# Nanobody substitutions at the surface of a bacterial DUF4286 family protein

A tryptophan on one strand of the target, a bacterial DUF4286 family protein, offers a binder both an aromatic ring to lean against and a backbone to hydrogen-bond with. Nearby helices and loops complete the site, which a 125-residue nanobody meets mainly through CDR3. All structures and outcomes here are computational predictions, and none is a laboratory measurement.

Target sequence: MPFIARFSFDVPFGKKPAALALCKSWHRLEATLGWPEARVLEGSIGAPESRLEFEYQVESLSDLESMWNKLDDPRVAAFMEEEGNDLAPFVVPASNRWQIFRIRS

Starting nanobody: QVQLVESGGGSVQAGGSLRLSCAASGRTSGLKAMAWFRQAPGKERENVAVIILDGGSTYYAESVKGRFTISRDNAKNTVYLQMNSLKPEDTAVYYCAASRIGGSSSRYAFLYDYWGQGTQVTVSS

Predicted starting complex, target first:
Amino acid sequence: MPFIARFSFDVPFGKKPAALALCKSWHRLEATLGWPEARVLEGSIGAPESRLEFEYQVESLSDLESMWNKLDDPRVAAFMEEEGNDLAPFVVPASNRWQIFRIRS
Amino acid sequence: QVQLVESGGGSVQAGGSLRLSCAASGRTSGLKAMAWFRQAPGKERENVAVIILDGGSTYYAESVKGRFTISRDNAKNTVYLQMNSLKPEDTAVYYCAASRIGGSSSRYAFLYDYWGQGTQVTVSS
Repeated sequence: MPFIARFSFDVPFGKKPAALALCKSWHRLEATLGWPEARVLEGSIGAPESRLEFEYQVESLSDLESMWNKLDDPRVAAFMEEEGNDLAPFVVPASNRWQIFRIRS
Repeated sequence: QVQLVESGGGSVQAGGSLRLSCAASGRTSGLKAMAWFRQAPGKERENVAVIILDGGSTYYAESVKGRFTISRDNAKNTVYLQMNSLKPEDTAVYYCAASRIGGSSSRYAFLYDYWGQGTQVTVSS
């Protein structure tokens, strides 16, 4: 039974272009970790303009747990330590969240 | 759906000790990690300690290793931070955080979905 795992956060005013560029680098790293490709959404009419959302489709909750456990790979720590790769400046504090949806149809 | 409440903050002289508590309530069964973060005035929020709820593995920032201990109550979703040999540099608001993602990467703030309101720790020289 497939699921959508959605990671979302708000970007501080004026930082969205740089945040999107960093997210492309993150998606390249994710591919080397075997993560599914993210569908990228940004807020428009009816959603906050500052909002970015990243949707990953997984086939099971155990696959989701395996996906998340790949963040333990040393390449993630190394990526985060490179200049400009820290995501924190681009995330409004406490705005980040994961939401998991079961696909019904 | 998860609420986190910190307690135990306060003022202490350098070299002293404090113990912080973080009680998690609500739908806690999916939590994989809990952590303490801190933020001093004019600085970014930084990880202090992490506990992986399955297995009890812990992780500490270099600046607090040997002085701070994170632990949990096995019967409850309560996490503690024992802070010994406190220094003025430890002065900050301390936040409890919880995540549905475990592992060493859980030291990164963006992996935490749930946050407490924070408790002030002040260490005077």

Numbering runs sequentially along each chain and follows no antibody scheme. Each design makes one nanobody substitution in the parent, the best design up to that point.

## Asp113 to Lys

Asp113, in CDR3, hydrogen-bonds to the backbone of target Trp98. Lysine here is predicted to be very harmful, and the parent is kept. The complex can no longer be modelled with confidence. Lysine probably fails to replace the hydrogen-bond acceptor, and it brings positive charge close to target Arg97.

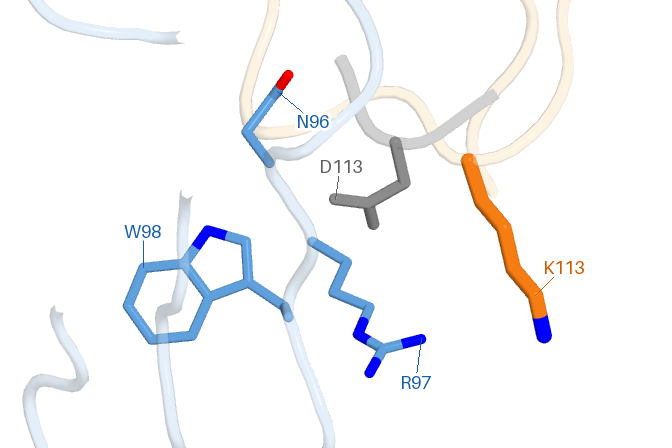
Asp113 to Lys beside target Asn96, Arg97 and Trp98, with the old side chain gray, the new one orange and target residues blue. Only one of the repeated predictions is pictured each time, with dashes for its possible hydrogen bonds; the text follows the consensus of the predictions, so the two can differ.

## Phe110 to Trp

Phe110 of CDR3 sits among target Phe7, Trp26, Met80 and Leu87, and its backbone hydrogen-bonds to target Asn96. With tryptophan, computed binding goes up sharply, and this design becomes the parent. The indole trades Phe7 for Ala88 and keeps the other contacts. The larger ring likely fills this hydrophobic pocket more completely.

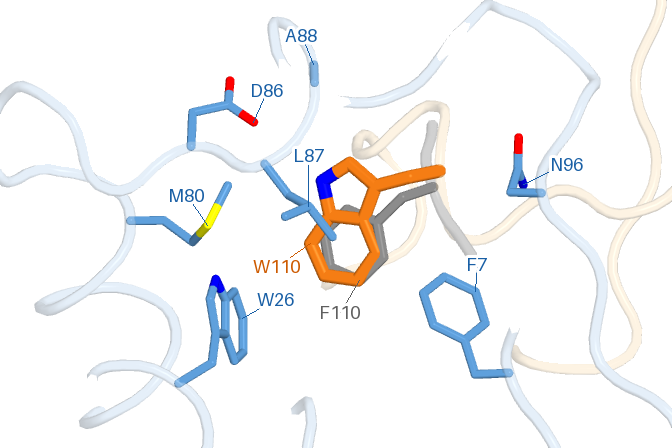
Phe110 to Trp among target Phe7, Trp26, Met80, Leu87 and Ala88.

## Ser105 to Gly

Ser105 of CDR3 lies against target Leu71 and hydrogen-bonds to target Asp72 through both backbone and side chain. The glycine design ranks lower and is set aside. Gly105 only grazes Leu71, and nanobody Leu111 also loses that residue, although nanobody Gly103 gains a backbone hydrogen bond to Asp72. A side chain at 105 seems to help seat the loop on this helix.

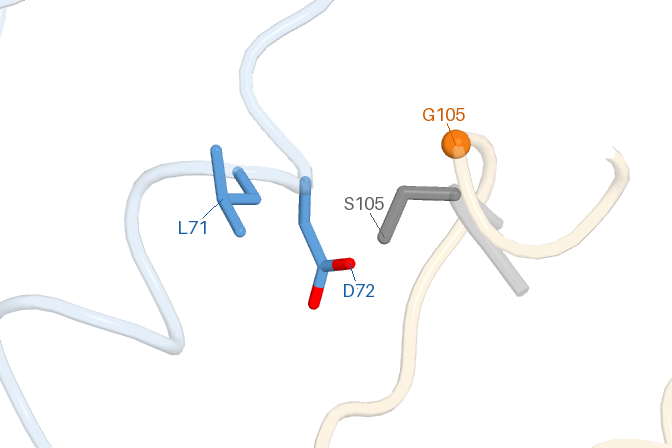
Ser105 to Gly next to target Leu71 and Asp72.

## Trp110 to His

The parent's Trp110 touches target Trp26, Met80, Leu87 and Ala88. Histidine makes a much poorer predicted binder, so tryptophan stays. His110 keeps Trp26, Leu87 and the backbone bond to Asn96, and reaches Phe7, but gives up Met80 and Ala88. Nanobody Asp113 loses target Arg97 and Trp98, while nanobody Glu44 picks up target Pro89. A small, polar ring probably anchors CDR3 poorly in so nonpolar a pocket.

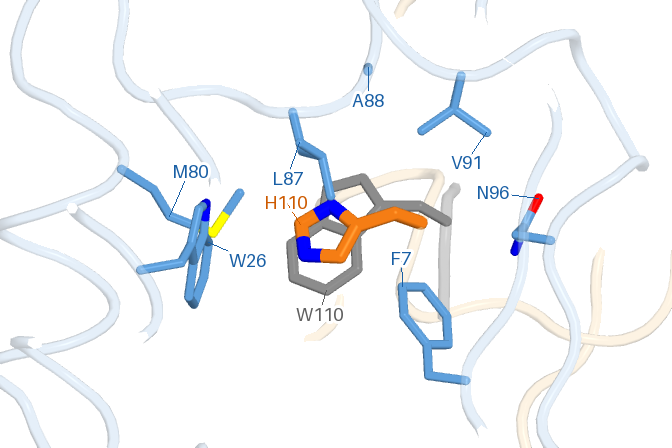
Trp110 to His with target Phe7, Trp26, Met80, Leu87 and Ala88.

## Tyr108 to Pro

Tyr108 of CDR3 rests on target Met80, a helix residue. The predicted effect of proline is negative, and it is not retained. Pro108 still meets Met80, nanobody Trp110 gains target Val91, and nanobody Ser105 gains a hydrogen bond to the backbone of target Leu71. However, both Ser105 and Leu111 lose their packing against Leu71, suggesting that proline's constrained backbone reshapes the loop.

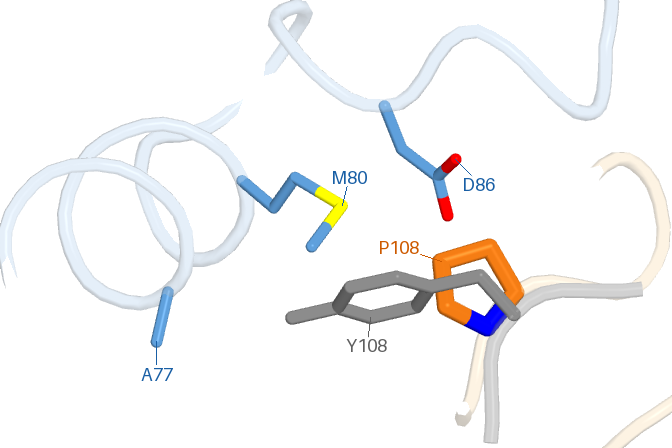
Tyr108 to Pro near target Ala77, Met80 and Asp86.

## Gly103 to Asp

Gly103 of CDR3 makes only glancing contact with target Asp72. Computed binding goes down steeply with aspartate, and glycine is kept. No reliable bound arrangement emerges. Repulsion between the two carboxylates is a plausible cause, as is a loop shape that needs glycine.

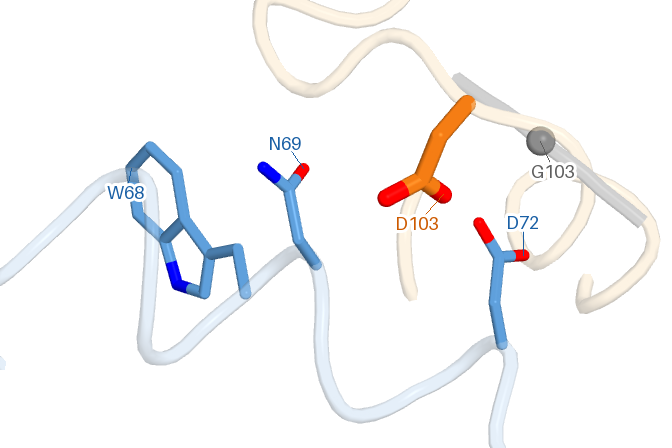
Gly103 to Asp near target Trp68, Asn69 and Asp72.

## Leu111 to Phe

Leu111 of CDR3 contacts target Leu71. The phenylalanine design ranks far lower, leaving the parent in place. Phe111 still touches Leu71, and nanobody Ser105 even gains a hydrogen bond to that residue's backbone, so the contacts do not explain the drop.

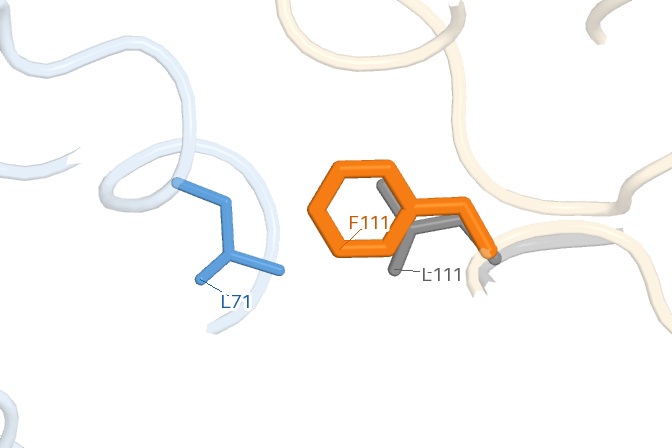
Leu111 to Phe beside target Leu71.

## Arg100 to Tyr

Arg100 of CDR3 donates a hydrogen bond to the backbone of target Trp98. Tyrosine is predicted to be helpful and joins Trp110 in the new parent. Tyr100 gives up that bond and lies against target Trp68, while Trp110 gains target Val91. Nanobody Ser105 loses its backbone bond to Asp72, and Leu111 loses Leu71. Aromatic packing beside the target's tryptophans appears to outweigh these losses.

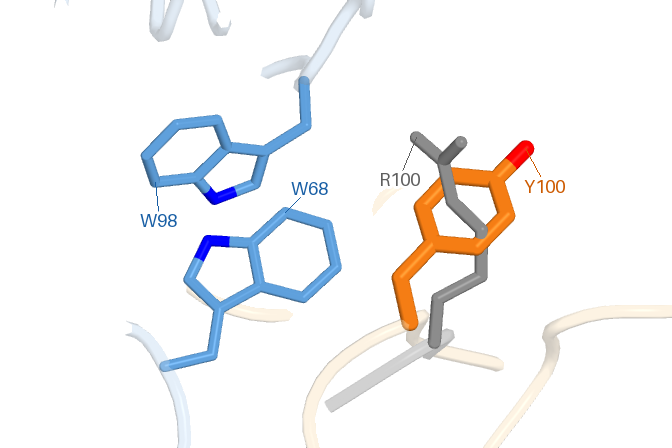
Arg100 to Tyr with target Trp68 and Trp98.

## Lys32 to Arg

Lys32, in CDR1, forms a salt bridge with target Glu65. Arginine is predicted to be harmless but brings no clear gain, so lysine remains. Arg32 makes the same salt bridge, suggesting that either positive side chain serves.

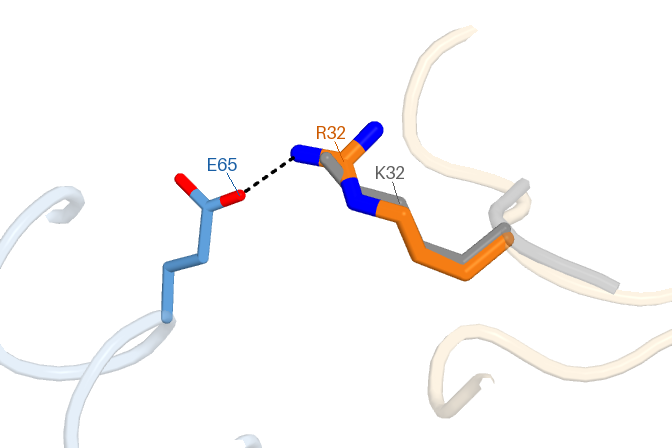
Lys32 to Arg opposite target Glu65.

## Tyr114 to Phe

Tyr114 of CDR3 just brushes target Arg97. With phenylalanine, computed binding is essentially unchanged, and the parent stands. The contact with Arg97 stays marginal, so the tyrosine hydroxyl probably contributes little.

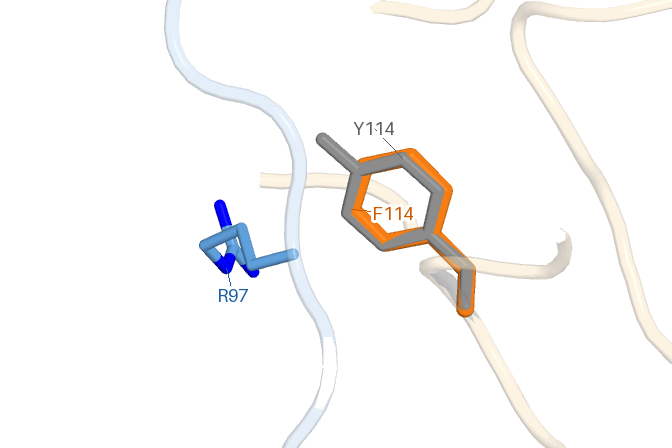
Tyr114 to Phe near target Arg97.

## Ile101 to Met

Ile101 of CDR3 nestles against target Trp68, Leu71 and Trp98. The predicted effect of methionine is strongly negative, and isoleucine is retained. Met101 holds only Trp68, and nanobody Trp110 loses target Val91. A flexible, unbranched chain may fit this junction of helix and strand less snugly than compact isoleucine.

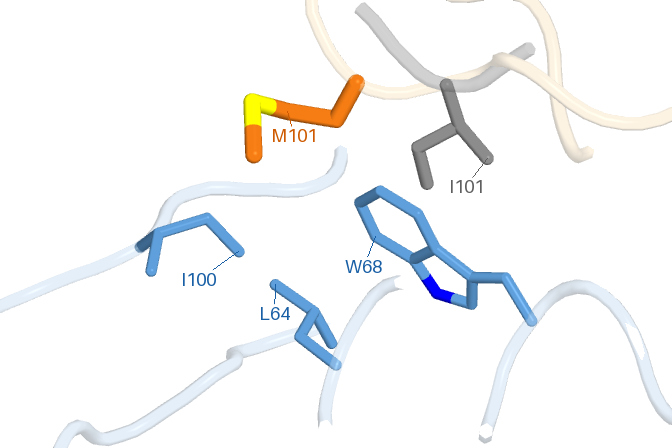
Ile101 to Met with target Leu64, Trp68 and Ile100, the old binder superposed on the new pose.

## Gly102 to Asn

Gly102 of CDR3 lies at the fringe of target Asp72. Asparagine gives a poorer predicted binder and is dropped. Asn102 only skims target Asn69 and Asp72. Farther along, nanobody Arg107 gains a salt bridge with target Glu81, and Tyr108 reaches target Asp86. These gains leave the decline unexplained, though the loop may need glycine's backbone freedom.

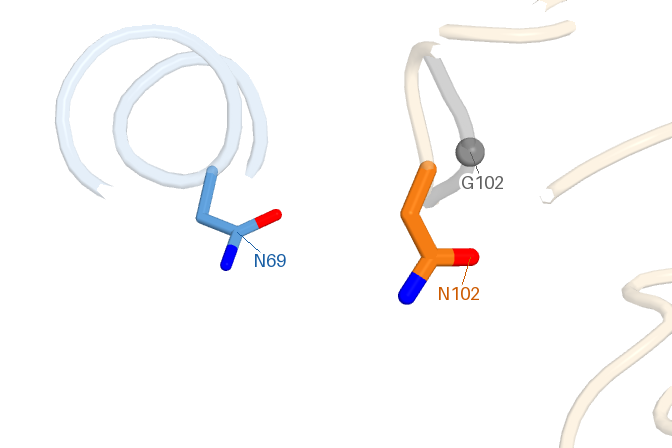
Gly102 to Asn near target Asn69.

## Gly30 to Ile

Gly30, in CDR1, has no persistent contact with the target. The isoleucine design ranks higher and becomes the parent. Ile30 makes no lasting contact either, but nanobody Tyr100 now reaches target Trp98. The benefit is presumably indirect, perhaps from a firmer CDR1 supporting CDR3.

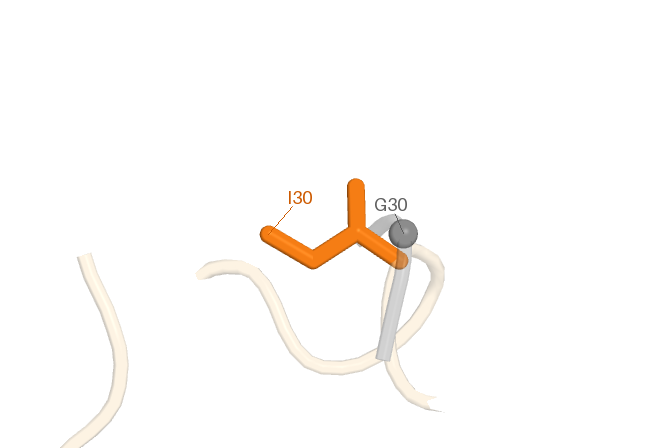
Gly30 to Ile, with no target residue close enough to be drawn.

## Asp113 to Glu

In this parent, Asp113 lies against target Arg97 and hydrogen-bonds to the Trp98 backbone. Glutamate is predicted to be markedly harmful, so aspartate stays. Glu113 keeps both interactions, but nanobody framework residue Trp115 loses target Ala94. The contacts account for little of so large a drop; the extra methylene may push the loop off its preferred position.

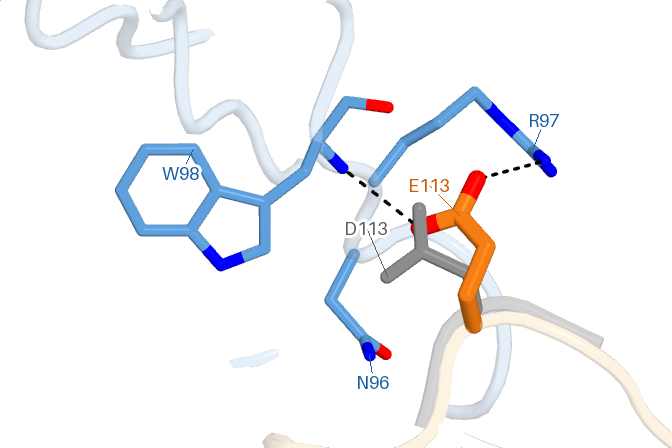
Asp113 to Glu alongside target Asn96, Arg97 and Trp98.

## Ser105 to Ile

Ser105 by now has only faint contact with target Leu71 and Asp72. Isoleucine yields a better predicted binder and is carried forward with Ile30, Tyr100 and Trp110. Ile105 settles against target Leu71 and Val76, although nanobody Trp115 loses target Ala94. Taken with the glycine result, this suggests that nonpolar bulk suits this helical patch.

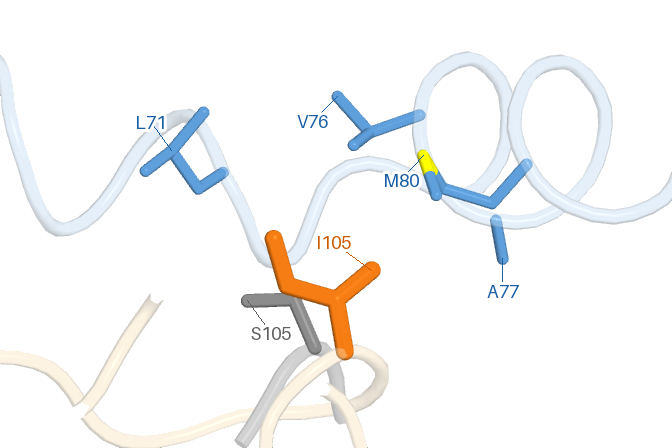
Ser105 to Ile among target Leu71, Val76, Ala77 and Met80.

## Ile101 to Phe

Ile101 continues to bridge target Trp68, Leu71 and Trp98. With phenylalanine, computed binding goes down, and the parent is unchanged. Phe101 reaches the same residues, but nanobody Ser104 loses its backbone and side-chain hydrogen bonds to target Asp72. The ring may displace the adjoining loop. As with methionine, hydrophobicity seems insufficient without isoleucine's shape.

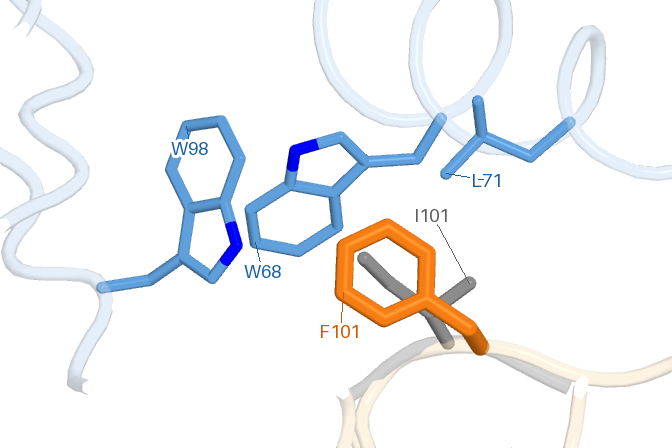
Ile101 to Phe with target Trp68, Leu71 and Trp98.

## Asp113 to Ser

Asp113 now packs against both target Arg97 and Trp98 while keeping its hydrogen bond to the Trp98 backbone. The serine design ranks lower and is not adopted. Ser113 loses the bond and scarcely reaches Trp98. Nanobody Ser104 loses its side-chain bond to Asp72, while Ile105 gains target Ala77. Serine is probably too short, and it lacks a charge to complement Arg97.

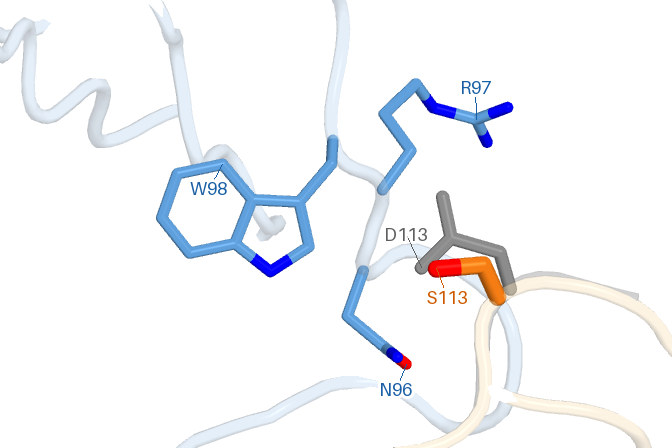
Asp113 to Ser beside target Asn96, Arg97 and Trp98.

## Asp113 to Glu with Ile105 present

Glutamate again replaces Asp113, which touches target Arg97 and Trp98, this time in the parent carrying Ile105. The predicted effect is negative, though less so than before, and aspartate is kept. Glu113 preserves the Arg97 contact and the hydrogen bond but no longer packs against Trp98. Together, the lysine, serine and glutamate designs suggest that both charge and length matter here.

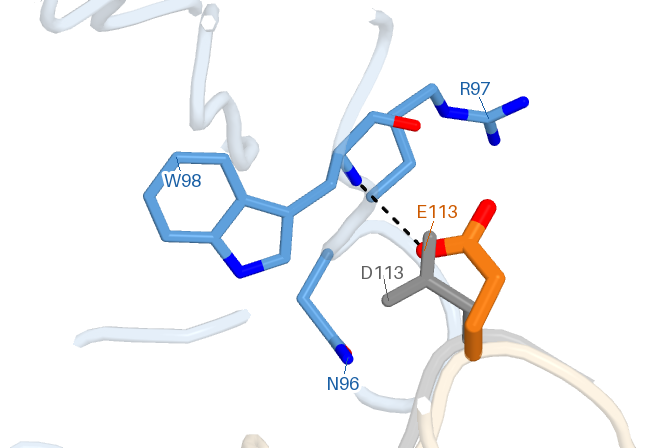
Asp113 to Glu near target Asn96, Arg97 and Trp98.

## The resulting nanobody

The best design overall combines Gly30 to Ile, Arg100 to Tyr, Ser105 to Ile and Phe110 to Trp. It ranks far higher than the starting nanobody, and its interface is predicted with confidence.

Final nanobody: QVQLVESGGGSVQAGGSLRLSCAASGRTSILKAMAWFRQAPGKERENVAVIILDGGSTYYAESVKGRFTISRDNAKNTVYLQMNSLKPEDTAVYYCAASYIGGSISRYAWLYDYWGQGTQVTVSS

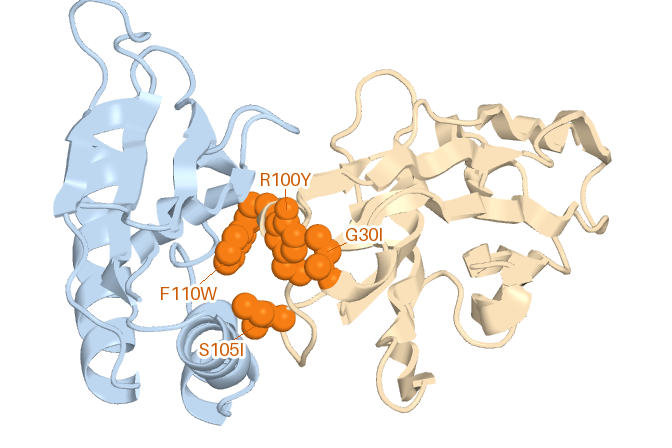
The whole final complex, with the target pale blue, the nanobody pale orange and side chains that differ from the start as orange spheres.

## What the target wants from a binder

The predictions favor a CDR3 with well-fitted hydrophobic side chains. Position 110 does best with tryptophan, a large ring that contacts target Trp26, Met80, Leu87, Ala88 and Val91 and hydrogen-bonds to Asp86. Tyrosine at 100 and isoleucine at 101 cover target Trp68 and Trp98, isoleucine at 105 meets Leu71 and Val76, and tyrosine at 108 rests on Met80 and Asp86.

Polar contacts complete the modelled interface. Aspartate at 113 is preferred over every alternative tried for bonding to the target's Trp98 backbone beside Arg97. The nanobody backbone at 110 and 112 bonds to target Asn96, Ser104 bonds to Asp72, and either lysine or arginine at 32 pairs with Glu65. Isoleucine at 30 appears to help without touching the target.

The predictions disfavor histidine at 110, methionine or phenylalanine at 101, phenylalanine at 111, proline at 108 and glycine at 105. They also favor leaving Gly102 and Gly103 intact, and especially avoiding aspartate at 103, next to target Asp72.